The surface this binder covers takes in a stretch of helix, several strands and the nearby loops of a SnoaL-like domain protein from Gammaproteobacteria. It mixes nonpolar side chains with polar and acidic ones.

Here is the target: MTDQIDTADHILELERMTSRLLATGDVDKMMEYMAEDVKLLNPGMELLVGNHHEKEGLEAARDTEGLDMSFQPTGAEISSSGDMAFAYGEISMKLPDGSQQTEKYVTIWRKKHGKWQVVLQARNANE

And here is our starting design, a 64-residue minibinder: MKKEREEIKKLYKLMKIFGLSPEAILSVLMKSPYADYVKYLLKEKGMTPKEAIEEVIKKIEEEE

Co-folded model of the target and the binder:
């Protein structure tokens, strides 16, 4: 029996589901998919470690009038062992002044004790 | 004015933990009551966008 029980399509489903959680502002549910020690490689700043940073940022973004953030996964690949994967895609942001910004991103997923969580996110501004 | 200060603090938090660009935040500040202060900080004090935003946050905290 193999250790792998998931596919790249399953990782894309996780990405699409978390995209919907972002869209509805369900930060608490989103945090269930973030490893406690997630590594956040955000543009123009030092490495952050800890999902409390992501929670705080997502709450601030949800609560900022005129800010609209969304992401769309493009693809995913899963390791031969079936316990590591990455997904990548695009991020769109509409700022309170009506301007727009775009980024591309990668997320690294790890399966541990039957559960997939994000262990690393990296974002890179297109401009 | 109290509501506007809270919104600016949220944008600052986004810069510090989500990497929202300082330039994007400045464009929002230039449409706020702090616009003239920001212009002064950039032009007369020679601050970077990030430094200017930090000074605006300090001013807001002093006002509170």
């Amino acid at each position: 029996m193999t250790d792998q029980i998931d596919t790249a399509d399953h990782i894309l489903e996780l990405e699409r589901m978390t995209s919907r959680l972002l869209a509805t502002g369900d930060v608490d549910k989103m945090m269930e998919y973030m490893a406690e020690d997630v590594k956040l490689l955000n543009p123009g700043m030092e490495l952050l470690v800890g999902n409390h940073h992501e929670k705080e940022g997502l709450e601030a973004a949800r609560d900022t009038e005129g800010l609209d953030m969304s992401f769309q996964p493009t693809g995913a690949e899963i390791s031969s062992s079936g316990d590591m994967a990455f997904a990548y895609g695009e991020i769109s942001m509409k700022l309170p002044d009506g301007s727009q910004q775009t980024e591309k991103y990668v997320t690294i997923w790890r399966k541990k004790h039957g559960k997939w969580q994000v262990v690393l996110q990296a974002r890179n501004a297109n401009e | 004015m109290k509501k506007e200060r809270e919104e600016i603090k949220k944008l600052y938090k986004l810069m510090k933990i989500f990497g929202l660009s300082p330039e994007a935040i400045l464009s929002v500040l230039m449409k706020s009551p702090y616009a003239d202060y920001v212009k002064y900080l950039l032009k007369e004090k020679g601050m970077t966008p990030k430094e200017a935003i930090e000074e605006v946050i300090k001013k807001i905290e002093e006002e509170e």

Every structure and binding effect we discuss is a computed estimate that experiments would have to confirm. Each candidate edits the parent, the best binder so far. At the outset, the binder's first helix lies along target residues Glu56 to Asp63, and its second runs past target Leu95, Pro96 and Asp97.

We begin with p.Gly19Arg, which is predicted to be very harmful to binding. The binder's Gly19 sits in the loop between those helices, grazing target Asn42, Pro43, Met45 and Arg123. With arginine, no reliable binding arrangement emerges. A long cationic side chain may be hard to fit here, so near the target's own arginine.

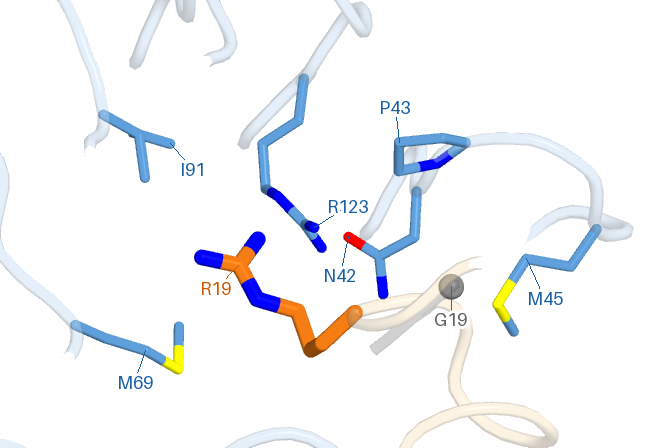
At p.Gly19Arg, overlaid on the parent's pose, the old residue is gray, the new one orange, and target residues including Asn42, Pro43, Met45 and Arg123 blue. In every panel, a dashed line is a polar contact in that particular model; the discussion ignores those that don't recur across predictions.

The bottom line on p.Ile17Phe is much poorer predicted binding. In the first helix, Ile17 rests against target Glu56 and Gly57, and its backbone hydrogen-bonds to target Asn42. The phenylalanine version finds no dependable placement, perhaps because the ring is the wrong shape for this spot.

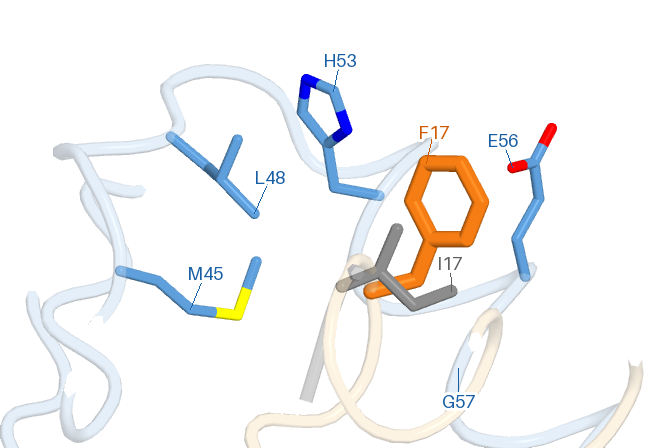
Here is p.Ile17Phe with target Met45, Leu48, His53, Glu56 and Gly57.

On this prediction, p.Glu23Leu would make binding stronger, so it becomes the parent. Neither side chain at this second-helix position keeps a steady contact with the target. Elsewhere, binder Glu7 and Leu11 reach target Pro96, and binder Lys31 forms a salt bridge with target Asp97. Binder Lys13 lets go of target Glu56, and binder Ile17 loses its backbone hydrogen bond. Removing a negative charge near an acidic surface might help, but the effect appears indirect.

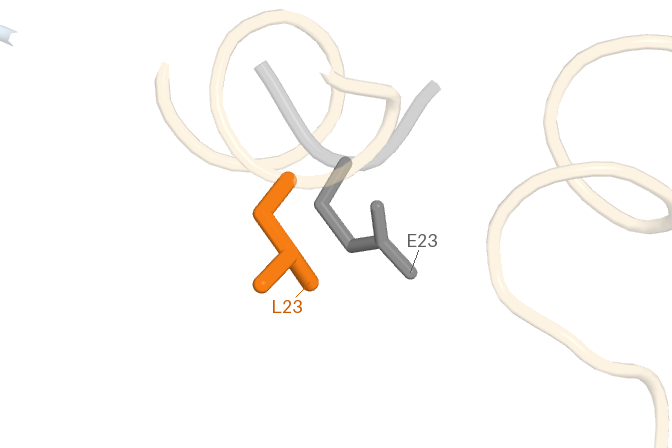
The p.Glu23Leu site has no target residue close enough to draw.

Against the new parent, p.Leu14Lys is predicted to be far weaker. The binder's Leu14 lies on Ala60 and Ala61 of the target helix, and lysine leaves the complex without a convincing fit. Those methyl groups suit a hydrocarbon partner and presumably offer nothing to offset burying a charge.

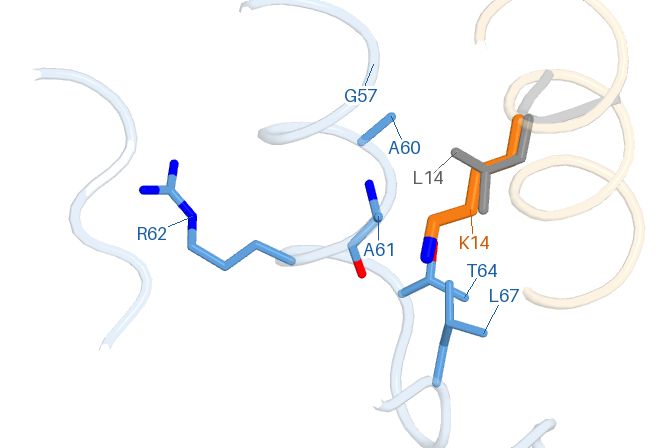
We see p.Leu14Lys overlaid on the parent's pose, with target Gly57, Ala60, Ala61 and Thr64.

For binding to the target, p.Phe18Met is computed to be inconsequential, and we keep the parent. At the end of the first helix, Phe18 nestles against target Gly57, Leu58 and Met69, with a backbone hydrogen bond to target Arg123. Methionine preserves all of this except the Leu58 contact, suggesting that a flexible nonpolar chain can stand in for the ring.

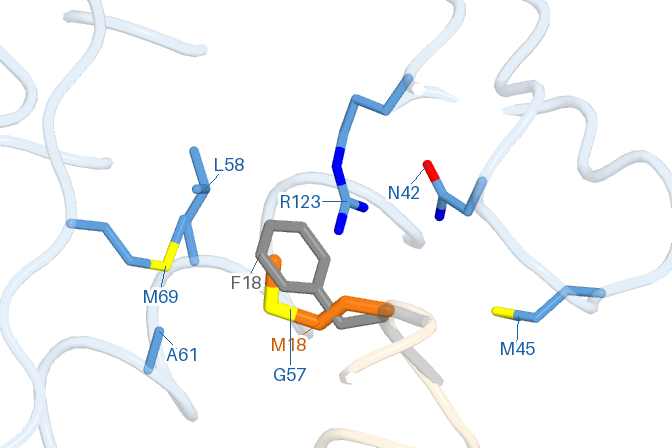
This view shows p.Phe18Met among target Gly57, Leu58, Met69 and Arg123.

For p.Leu20Gly, the predicted result is much poorer binding. The binder's loop residue Leu20 only brushes target Met93 and Leu95, yet with glycine the binder has no well-defined position on the target. The leucine may shield that nonpolar patch or steady the loop, and glycine would do neither.

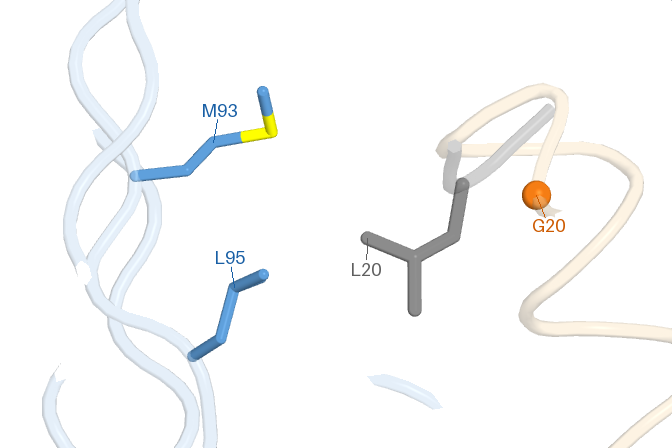
The p.Leu20Gly site appears beside target Met93 and Leu95.

Next, p.Leu11Gln would make predicted binding far weaker. From the first helix, Leu11 leans on target Pro96, while glutamine gives no trustworthy complex. A polar amide is probably a poor partner for proline's hydrocarbon ring.

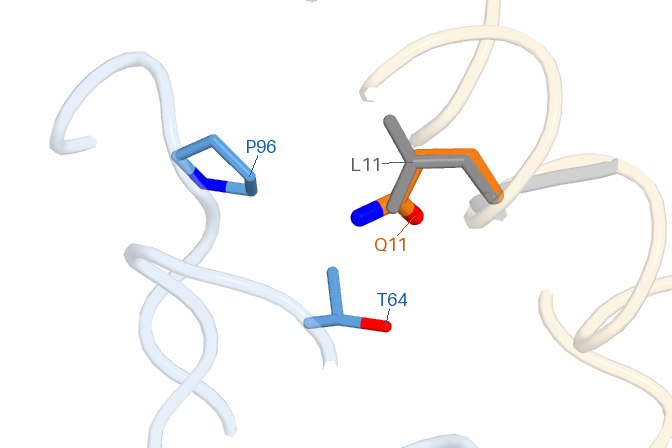
Here p.Leu11Gln is overlaid on the parent's pose, near target Thr64 and Pro96.

At the same position, p.Leu11Phe is modelled as stronger than the parent, and we carry it forward. The ring keeps target Pro96 and also reaches target Thr64 and Leu67. Binder Val28 shifts from target Asp97 to Pro96, while binder Glu7 loses its Pro96 contact and binder Lys31 its salt bridge. Taken with the glutamine, this suggests a site that rewards a broad nonpolar face spanning both target loops.

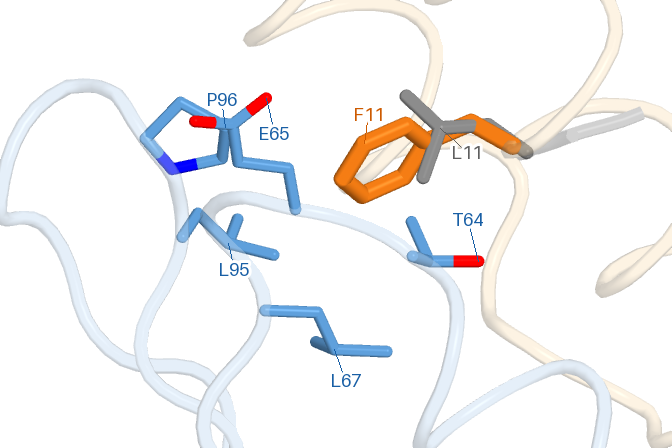
The close-up shows p.Leu11Phe with target Thr64, Leu67, Leu95 and Pro96.

For predicted binding, p.Met15Leu is very harmful. Either side chain at this first-helix position just skims target Met45, but the neighbors rearrange. Binder Phe11 trades target Thr64 and Leu67 for Leu95, binder Phe18 trades target Leu58 for Ala61, and binder Leu14 picks up target Leu67. Leucine's branching may reposition the helix, though the local contact does not explain the loss.

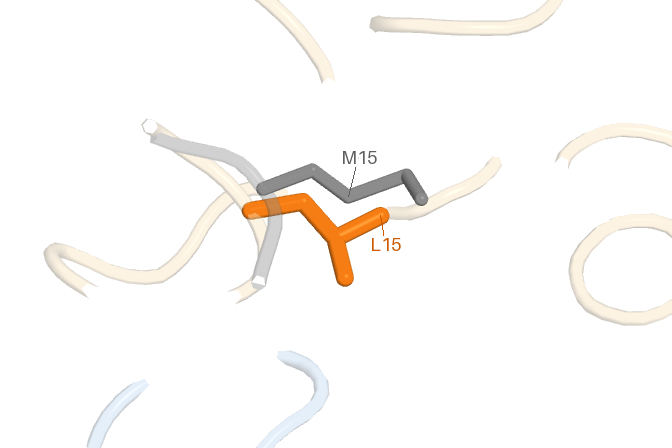
The p.Met15Leu site is shown with no target residue in drawing range.

Now take p.Lys16Tyr, p.Leu23Met and p.Lys50Ser together: the bottom line is much poorer predicted binding. In the parent, Lys16 of the first helix lightly touches target Met45, and Leu23 now grazes target Gln101 and Glu127. Binder Lys50, in the fourth helix, has no lasting target contact. The candidate yields no credible complex, and we cannot assign that to any one edit.

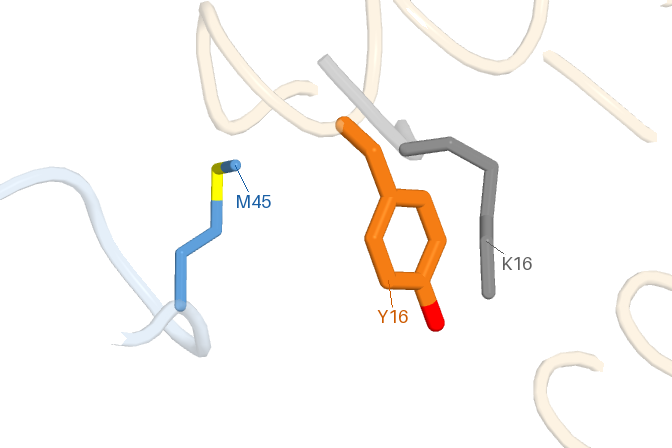
From this combination, p.Lys16Tyr is drawn with target Met45.

By the calculation, p.Lys31Pro would make binding far weaker. The binder's Lys31 lies against target Asp97, and with proline no clear binding mode remains. Proline removes a positive charge beside that acid and lacks a backbone amide hydrogen, so it may also distort the second helix.

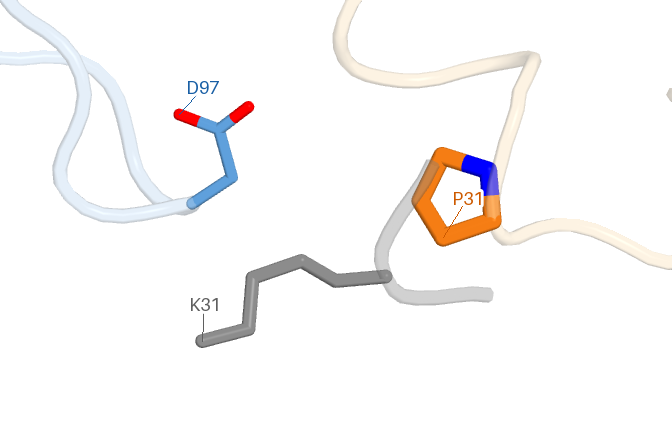
We see p.Lys31Pro next to target Asp97.

Compared with the parent, the combination of p.Lys16Arg, p.Ser21Asp and p.Val28Tyr is predicted to be far weaker. Binder Lys16 and the loop's Ser21 only skim target Met45 and Gln101, respectively, while binder Val28 sits on target Pro96. The edited binder has no reliable placement. Crowding by tyrosine or repulsion of aspartate could contribute, but neither is tested alone.

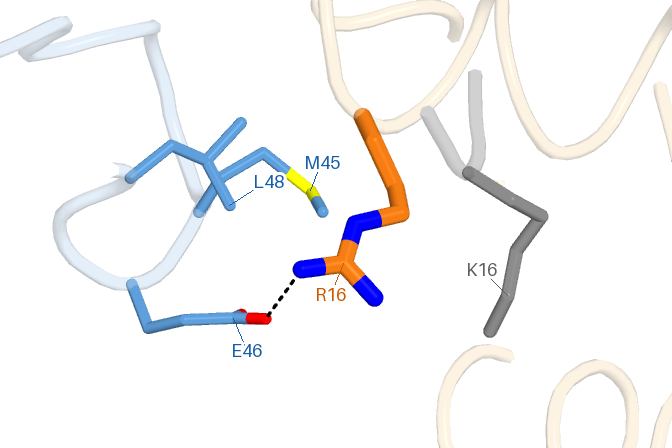
Of these edits, p.Lys16Arg is shown with target Met45, Glu46 and Leu48.

On its own, p.Ser21Tyr is expected to be very harmful to binding. Serine's light contact with target Gln101 gives way to a complex that cannot be modelled with confidence. There may be too little room for a ring between the binder's loop and the target's strands.

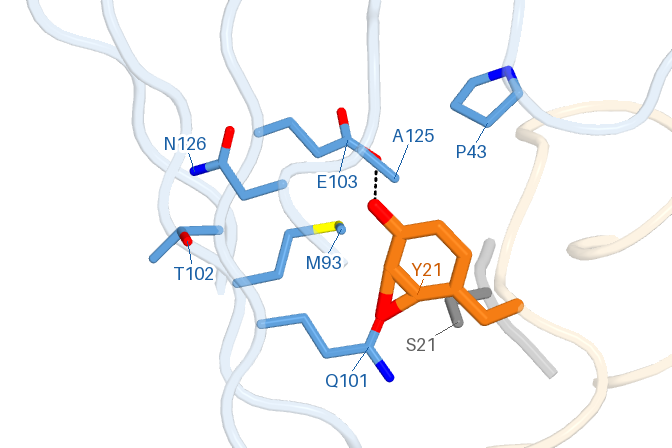
Here is p.Ser21Tyr amid target Pro43, Met93, Gln101 and Glu103.

With p.Lys10Arg, p.Lys16Tyr and p.Lys50Gln, the predicted verdict is much poorer binding. In the parent, first-helix Lys10 grazes target Asp63 and Thr64, Lys16 grazes target Met45, and Lys50 has no steady partner. No convincing complex results. Tyrosine at binder position 16 has now appeared in two weaker candidates, which is suggestive but does not isolate it.

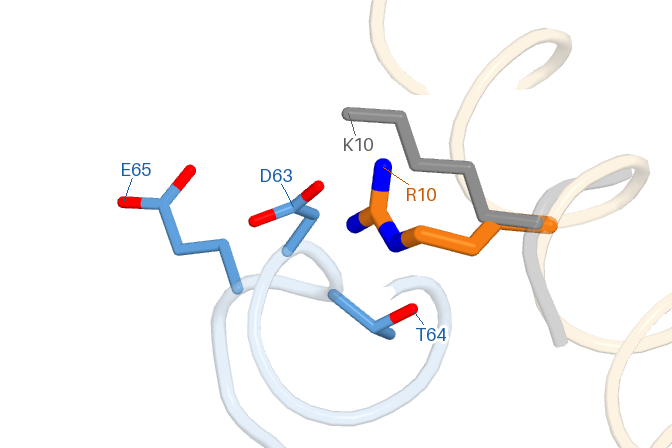
The p.Lys10Arg edit is overlaid on the parent's pose, beside target Asp63, Thr64 and Glu65.

Together, p.Lys10Gln, p.Ser21Asp and p.Leu23Ser would make modelled binding far weaker. Binder Gln10 stays loosely near target Asp63 and Thr64 and brushes Ala60, while binder Asp21 and Ser23 lose their predecessors' faint contacts. Some contacts appear, including binder Ile17's backbone hydrogen bond to target Asn42. However, binder Phe11, Ala24 and Val28 part from target Leu67, Leu95 and Pro96, respectively. Lost packing and a more negative charge are plausible causes, with no single edit implicated.

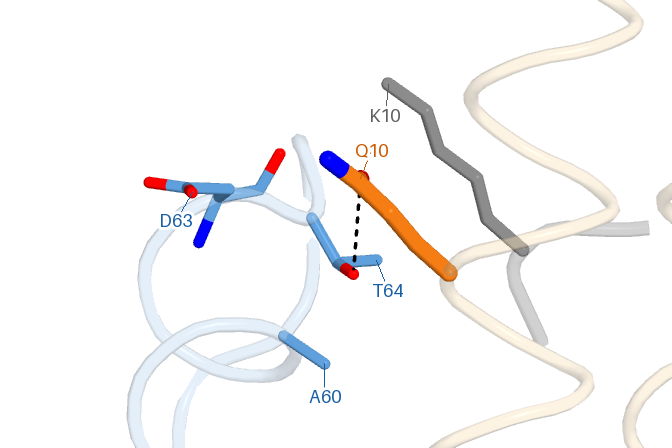
This view shows p.Lys10Gln with target Ala60, Asp63 and Thr64.

Relative to the parent, p.Ile17Ser is predicted to be far weaker. Serine gives up isoleucine's contact with target Glu56 and merely brushes target Asn42, Met45 and Leu48. Binder Phe11 also loses target Leu67, and binder Val28 loses target Pro96. Since phenylalanine fares poorly here too, the site seems to prefer a medium-sized aliphatic side chain.

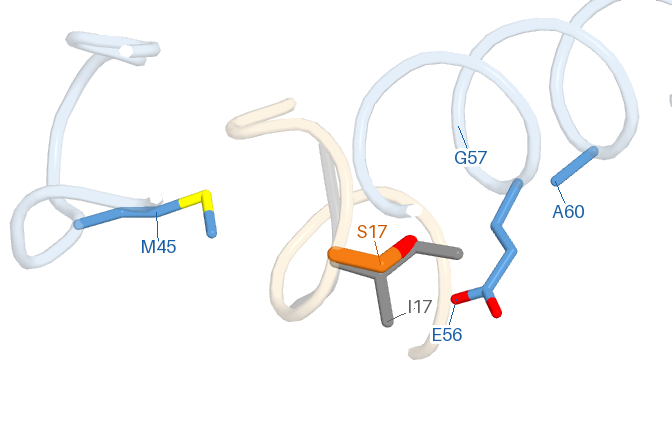
We see p.Ile17Ser with target Met45, Glu56, Gly57 and Ala60.

For binding to the target, the combination of p.Phe18Tyr, p.Met30Lys and p.Glu61Lys is predicted to be beneficial, and we keep it. Binder Tyr18 retains phenylalanine's contacts and adds packing and a hydrogen bond with target Glu54. In the second helix, binder Lys30 just reaches target Asp97, where methionine had no steady contact. Binder position 61, in the fourth helix, has no lasting contact before or after. The new hydroxyl and the added positive charge could both help, and we cannot separate their contributions.

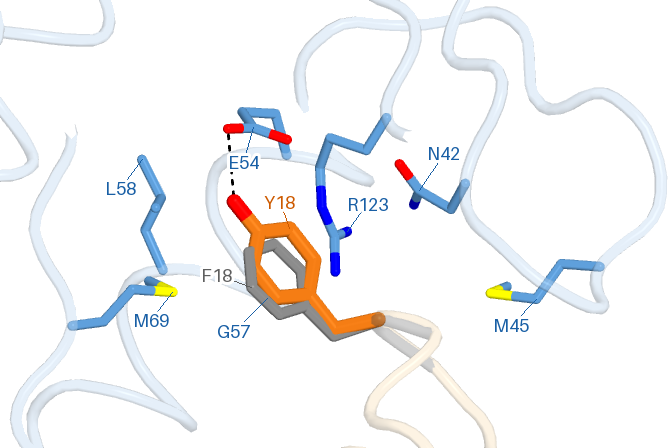
Here p.Phe18Tyr sits among target Glu54, Gly57, Leu58, Met69 and Arg123.

That candidate is the best overall, carrying p.Leu11Phe, p.Phe18Tyr, p.Glu23Leu, p.Met30Lys and p.Glu61Lys. It is predicted to bind far better than the starting design, and its interface is modelled with confidence.

Here is its sequence: MKKEREEIKKFYKLMKIYGLSPLAILSVLKKSPYADYVKYLLKEKGMTPKEAIEEVIKKIKEEE

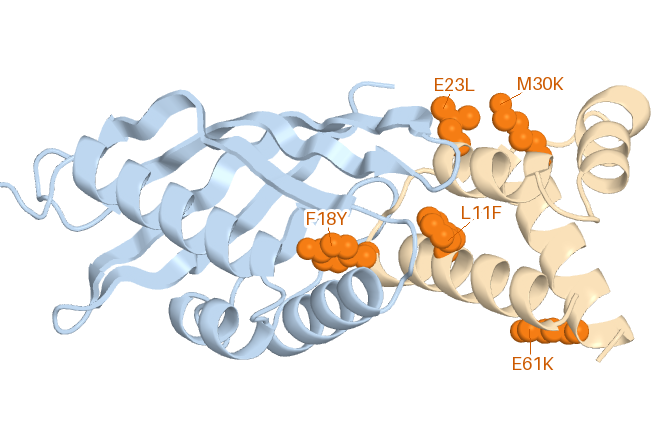
The whole final complex shows the target in pale blue, the binder in pale orange, and side chains changed from the start as orange spheres.

So what does this target want? The predictions favor a nonpolar face on the binder's first helix. That means a broad ring at position 11 spanning target Thr64, Leu67 and Pro96, leucine at 14 over target Ala60 and Ala61, and isoleucine at 17 against target Glu56. Binder position 18 suits a large, mostly nonpolar side chain on target Gly57, Leu58 and Met69, where tyrosine can also reach Glu54.

Beyond that helix, the best model has binder Leu20, Ala24 and Val28 covering target Met93, Leu95 and Pro96. Polar groups meet the acidic rim: binder Lys10 forms a salt bridge with target Glu65, and binder Ser27 and Lys31 meet target Asp97. At binder position 23, leucine is favored over glutamate despite little direct contact.

In the binder, the predictions argue against polar or charged replacements at 11, 14 and 17, a ring at 17 or 21, and proline at 31. They also favor keeping Met15, Gly19 and Leu20, where even a light touch on the target does not mean a residue is free to change.